The target is a bacterial DUF1902 domain-containing protein.

Target sequence: MAYTVQATWDEEAKVWVAESEDVPGLATEAESPEALLNKLRVLVPELLELNGCLPSNEKSVEVVIRYQREERATVPLAA

Starting nanobody, numbered sequentially along the chain: QVQLVESGGGLVQPGGSLRLSCAASGFNFSKSFMTWVRQAPGKGPEWIANITAVIIKYRDDSTKGRFTISRDNAKNTLYLQMTSLKPEDTALYYCTALVDLDGLPEDLRKYRGPGTQVTVSS

The two are predicted to dock like this:
């Protein structure tokens, strides 16, 4: 039904890195959520086909992208 | 013109090693999603390993233990180092690339090479 993609911010590379347990072999990165979705529109159906997992009764599939970003900051304490 | 040309296949005995090459041109190689895929006669295609600018993924632990994907951005060449080859590894091996031809991420195109034959037989 729905394919979950985990998008984790890579601070060193400055990109969103996408992986999925629901889409075997999915690996890609993009600078923005919009760019990432564009890549996923091509990669998800391709990888499902290469794994023999294309749903036979579906005209489309739903992809849920969950974004995770951790930011670390040092906050000065008032003097 | 996007071009992918594989080489390095051949006949090898079980337990042997081969290094496949995929020479690429006509696109931004270092930022492209690239894949090694194999297809045995009468069977569907099977991805082996994927590589991006930041991630490498293998199909499973057995593949990771015997096969290594890598690339040389200076030579625009993708590699697949195969060791401990088995008769079931016999297949046509080809590379694919997901390419952004005009610099706009929404205009992605998939390309594949003609492949190189690997035959593992005693």

All structures described here, and all gains, losses and neutral effects, are computational estimates rather than measurements.

## Candidate 1: L108Y

In terms of predicted binding, the CDR3 substitution L108Y leaves the nanobody on par with the starting design. Neither the leucine version nor the larger, aromatic tyrosine version can be placed reliably on the target, so there are no contacts to compare. The starting design remains the baseline, the sequence on which the next candidate is built.

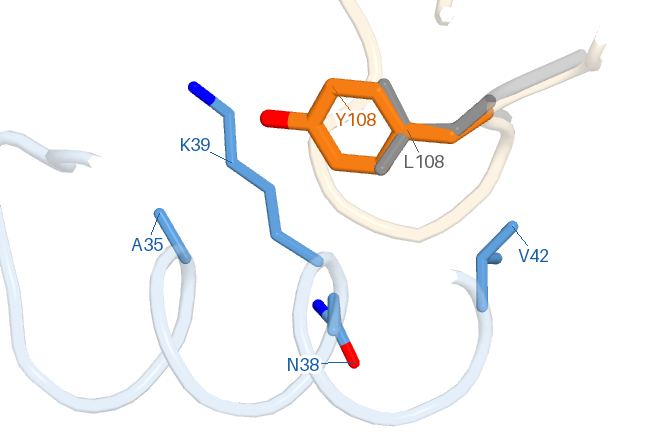
L108Y, with the old side chain in gray, the new one in orange, and target residues Ala35, Asn38, Lys39 and Val42 in blue. These views use one predicted model apiece and draw its polar contacts as dashes; the text counts only contacts that most of the models share.

## Candidate 2: V54L

The V54L variant, altered in CDR2, is predicted to bind more strongly than the baseline. With valine the binder's placement is uncertain, whereas Leu54 rests against Glu29 in a target strand. Leucine reaches one carbon farther, which may help it meet the aliphatic part of the glutamate. V54L is carried forward.

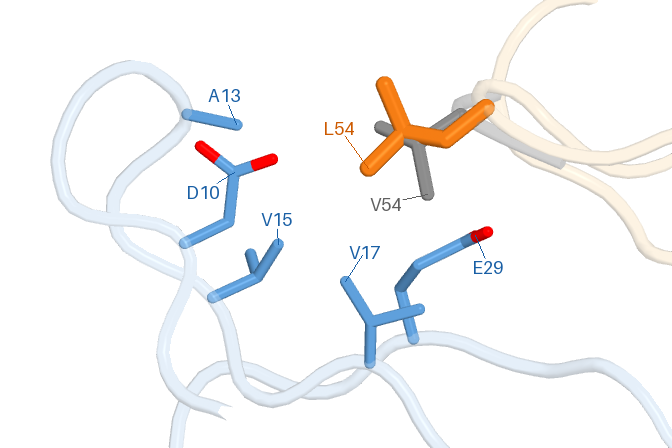
V54L beside target residues Asp10, Ala13, Val15, Val17 and Glu29.

## Candidate 3: K57H

K57H, in CDR2, seems to diminish computed affinity sharply. The binder's Lys57 lies against the target's Glu19, Gly25 and Ala27 and forms a salt bridge with Glu19. With histidine, no dependable binding mode emerges. Being shorter and mostly uncharged, histidine probably cannot replace that ion pair, and Lys57 stays.

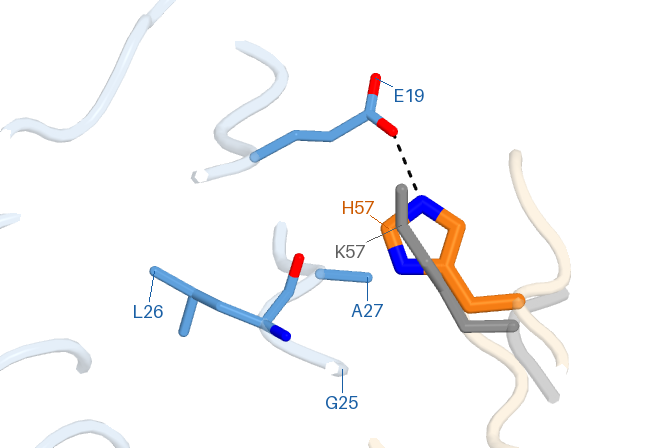
K57H with target residues Glu19, Gly25, Leu26 and Ala27.

## Candidate 4: T52N

The T52N variant is expected to bind far less avidly than the baseline. Thr52, in CDR2, touches the target's Ala27 and Glu29 and hydrogen bonds to the latter. Asparagine can also form hydrogen bonds, yet the modelled complex becomes uncertain, which suggests that polarity alone is insufficient here. The substitution is dropped.

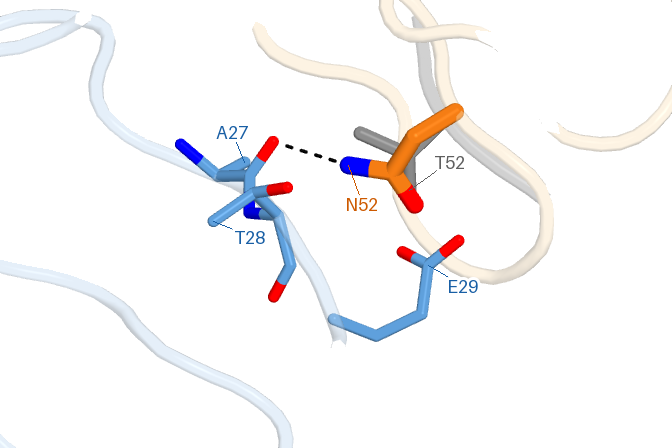
T52N near target residues Ala27, Thr28 and Glu29.

## Candidate 5: N50D

For modelled binding, N50D in CDR2 makes the nanobody inferior to the baseline. Asn50 hydrogen bonds to the backbone of Gly25 in a target loop. Asp50 merely touches that glycine, although the binder's Lys57 gains contact with target Leu26. Aspartate lacks the amide's hydrogen bond donor, a plausible reason for the decline. Asn50 is retained.

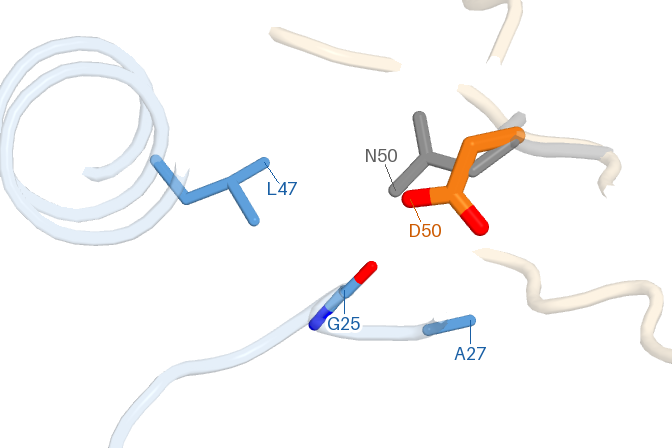
N50D with target residues Gly25, Ala27 and Leu47.

## Candidate 6: T52Y

The prediction is that the T52Y variant binds much less strongly than the baseline. In place of threonine's fit against the target's Ala27 and Glu29, there is no trustworthy arrangement of the two proteins. The aromatic ring may be too bulky for this spot in CDR2. The baseline is unchanged.

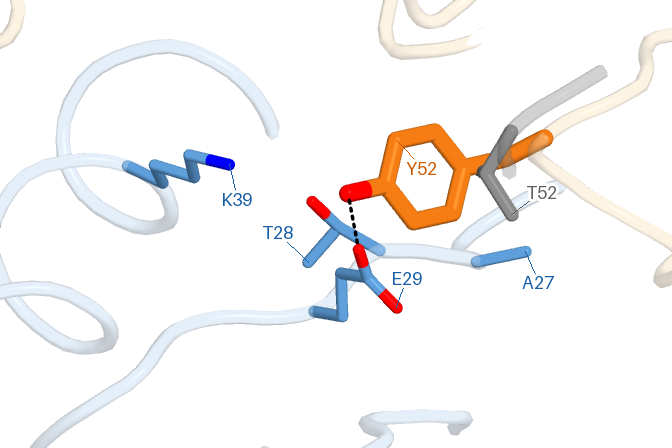
T52Y among target residues Ala27, Thr28, Glu29 and Lys39.

## Candidate 7: K110D

K110D, a charge reversal in CDR3, seems to leave predicted affinity intact. Lys110 leans on Glu46 of a target helix and forms a salt bridge with it, while Asp110 puts a like charge nearby. The binder's Lys57 also gains contact with target Leu26. The salt bridge apparently contributes little, as is common for ion pairs open to solvent. The baseline keeps Lys110.

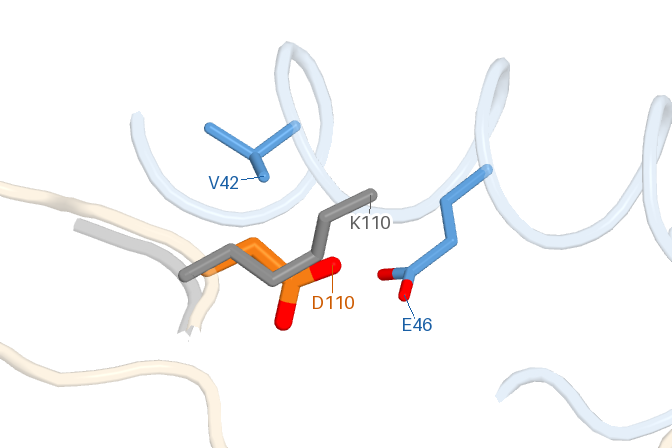
K110D beside target residues Val42 and Glu46.

## Candidate 8: P105G

The P105G variant is predicted to bind more avidly than the baseline. Pro105, in CDR3, sits against the target's helical Ala35 and Asn38, with a backbone hydrogen bond to Asn38. Glycine keeps only the hydrogen bond. Meanwhile the binder's Asp100 gains packing and a salt bridge with target Lys39, and its Lys110 leaves target Glu46 for Val42. Replacing rigid proline with flexible glycine may let the loop settle more favorably along the helix. P105G joins V54L in the baseline.

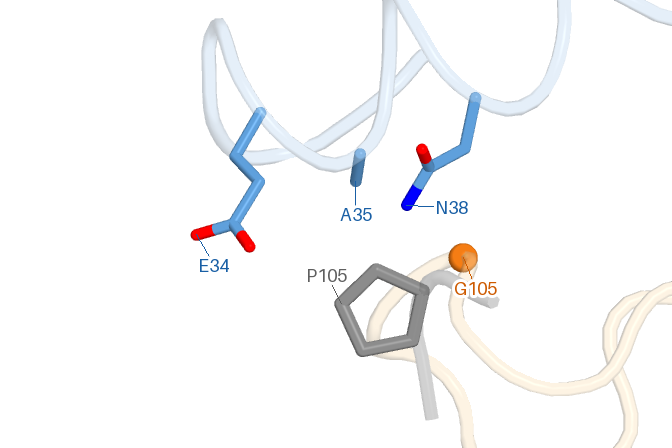
P105G with target residues Glu34, Ala35 and Asn38.

## Candidate 9: T52I

In computed binding, T52I makes the nanobody far inferior to the baseline. Isoleucine still touches the target's Ala27 and Glu29 and adds Thr28, but the hydrogen bond to Glu29 disappears. The binder's Leu54 also loses contact with target Ala13 and Glu29. Because isoleucine shares threonine's branching, the result points to the hydroxyl, the smaller size, or both. Thr52 stays.

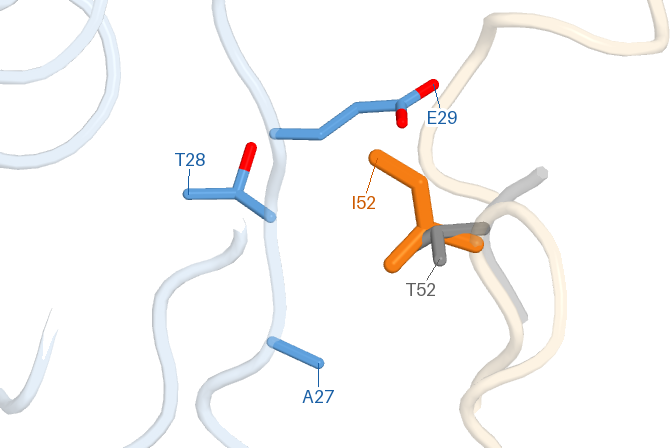
T52I beside target residues Ala27, Thr28 and Glu29.

## Candidate 10: I55N

As modelled, the I55N variant binds far less strongly than the baseline. Ile55, in CDR2, covers the target's Val17, Glu19 and Ala27, but with asparagine the binder has no well-defined position. This short polar side chain may give up hydrophobic contact without reaching a hydrogen bond partner. It is not adopted.

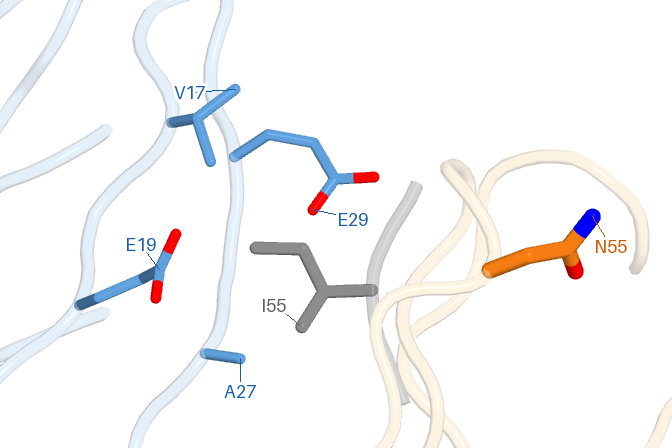
I55N with target residues Val17, Glu19, Ala27 and Glu29.

## Candidate 11: T52E

T52E seems to lower predicted affinity greatly. Unlike threonine, Glu52 misses the target's Ala27. It lies against Thr28 and Glu29, hydrogen bonds to Thr28 and the Glu29 backbone, and forms a salt bridge with target Lys39, but it also brings a negative charge close to Glu29.

Elsewhere, the binder's Phe33 shifts from target Ala27 to Thr28, its Ile55 from Glu19 to Thr28, and its Trp47 loses a hydrogen bond to target Asn51. Repulsion and rearrangement plausibly outweigh the new bonds, and the baseline stands.

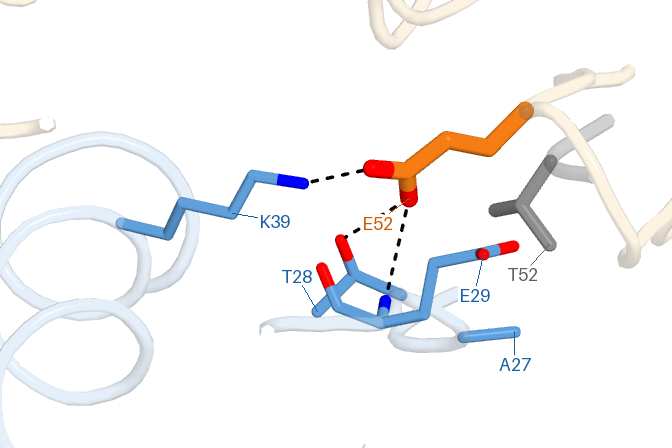
T52E among target residues Ala27, Thr28, Glu29 and Lys39.

## Candidate 12: I55Q

The I55Q variant is expected to bind more avidly than the baseline. Glutamine preserves isoleucine's contact with the target's Val17 and Ala27, gives up Glu19, and adds hydrogen bonds to Glu29 and the backbones of Ala18 and Thr28. The binder's Ala53 gains a backbone hydrogen bond to Glu29, while its Thr52 and Lys57 lose some packing.

Glutamine is one methylene longer than asparagine, which probably lets it both cover the surface and deliver its amide to these partners. I55Q is carried forward.

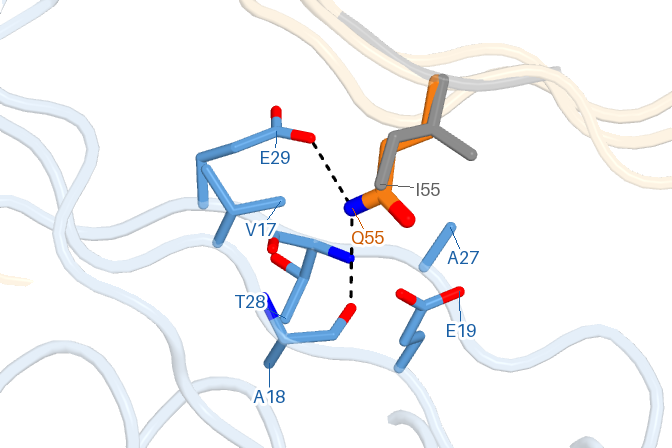
I55Q with target residues Val17, Ala18, Glu19, Ala27, Thr28 and Glu29.

## Candidate 13: K57H with Gln55

In terms of predicted binding, K57H makes the nanobody inferior to the updated baseline. Lysine's salt bridge to target Glu19 and its packing against Gly25 and Ala27 give way to glancing contacts, and the binder's Trp47 loses packing against target Asn51. The penalty is milder than in the earlier background, but again suggests a need for a long, positive side chain. Lys57 remains.

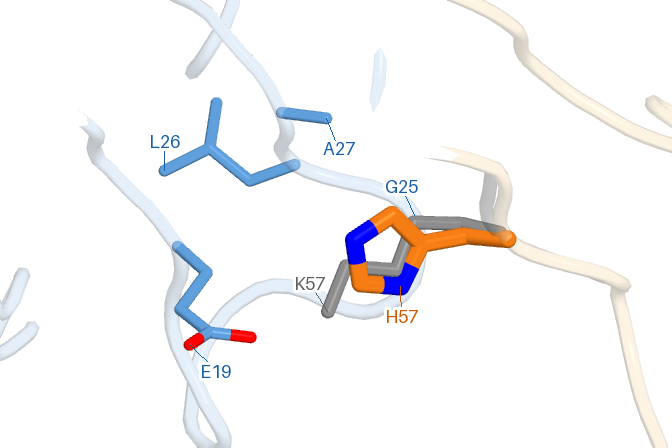
K57H beside target residues Glu19, Gly25, Leu26 and Ala27.

## Candidate 14: L108G

The L108G variant is computed to bind about as strongly as the baseline. Leu108 rests on the target's Lys39, whereas glycine only grazes Val42. The binder's Leu98 loses contact with target Val42 and Leu43, and its Ala53 loses the bond to Glu29. In possible compensation, binder Leu101 meets target Lys39 and Val42, and binder Phe33 meets Leu47. The baseline keeps Leu108.

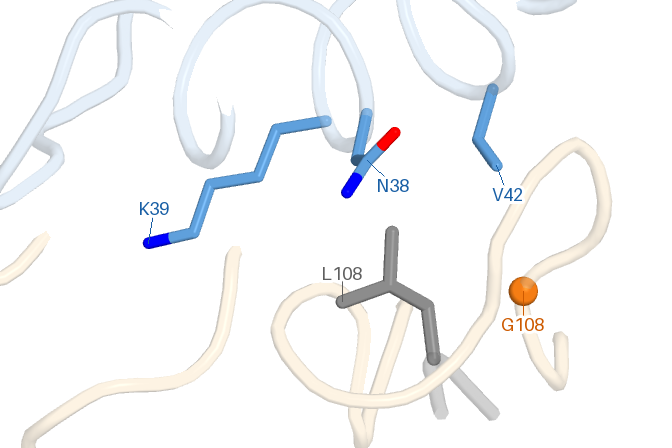
L108G near target residues Asn38, Lys39 and Val42.

## Candidate 15: A53P

A53P, in CDR2, seems to leave modelled affinity about the same. Ala53 hydrogen bonds through its backbone to the target's Glu29, while proline, which has no backbone NH, only brushes that residue. The bond may be worth little, or a stiffer loop may offset its loss; the contacts do not settle which. Ala53 is retained.

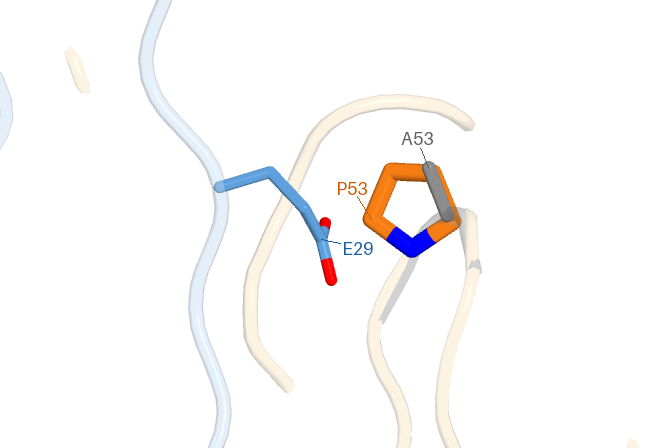
A53P beside target residue Glu29.

## Candidate 16: T52D

The T52D variant is predicted to bind far less avidly than the baseline. Like glutamate, aspartate leaves the target's Ala27, hydrogen bonds to Thr28 and the Glu29 backbone, and pairs with Lys39. The binder's Phe33 again shifts to target Thr28, and its Trp47 loses packing against Pro24 and Asn51. Placing an acid beside Glu29, where threonine offers a neutral hydrogen bond partner, appears costly at either side chain length. Thr52 stays.

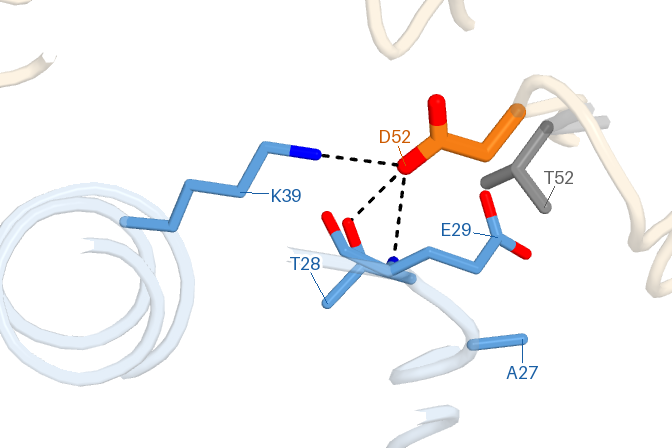
T52D among target residues Ala27, Thr28, Glu29 and Lys39.

## The final design and what the target favors

The best design overall is candidate 12, which combines V54L, P105G and I55Q. It ranks far above the start in predicted binding, and its interface is modelled with confidence.

Final sequence: QVQLVESGGGLVQPGGSLRLSCAASGFNFSKSFMTWVRQAPGKGPEWIANITALQIKYRDDSTKGRFTISRDNAKNTLYLQMTSLKPEDTALYYCTALVDLDGLGEDLRKYRGPGTQVTVSS

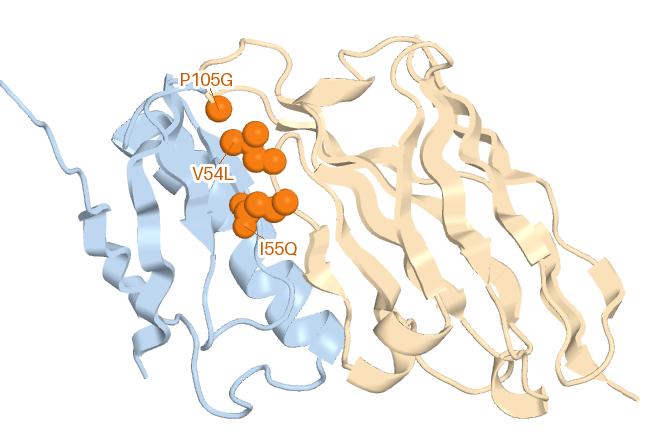
The whole final complex, with the target in pale blue, the binder in pale orange, and side chains that differ from the start as orange spheres.

The predictions favor a CDR2 closely matched to the target's strands and loop from Val17 to Glu29. On the binder, that means a neutral amide at Asn50, a small hydroxyl-bearing side chain at Thr52, leucine's reach at position 54, a long amide at Gln55, and a positive Lys57 facing target Glu19.

Along the target's helical surface, they favor glycine over proline at binder position 105, with Asp100 paired to target Lys39 and Leu98 against Val42 and Leu43. Phe33 in CDR1 adds hydrophobic contact with target Ala27 and Leu43, as do framework residues Pro45 and Trp47 with Leu50, though no candidate varies them. Binder positions 53, 108 and 110 tolerate the substitutions tried.

The predictions disfavor bulky, acidic, purely hydrophobic or amide replacements for Thr52, as well as aspartate at position 50, asparagine at 55 and histidine at 57. Even with added hydrogen bonds, a design that sets a negative charge beside the target's Glu29 is expected to bind less well.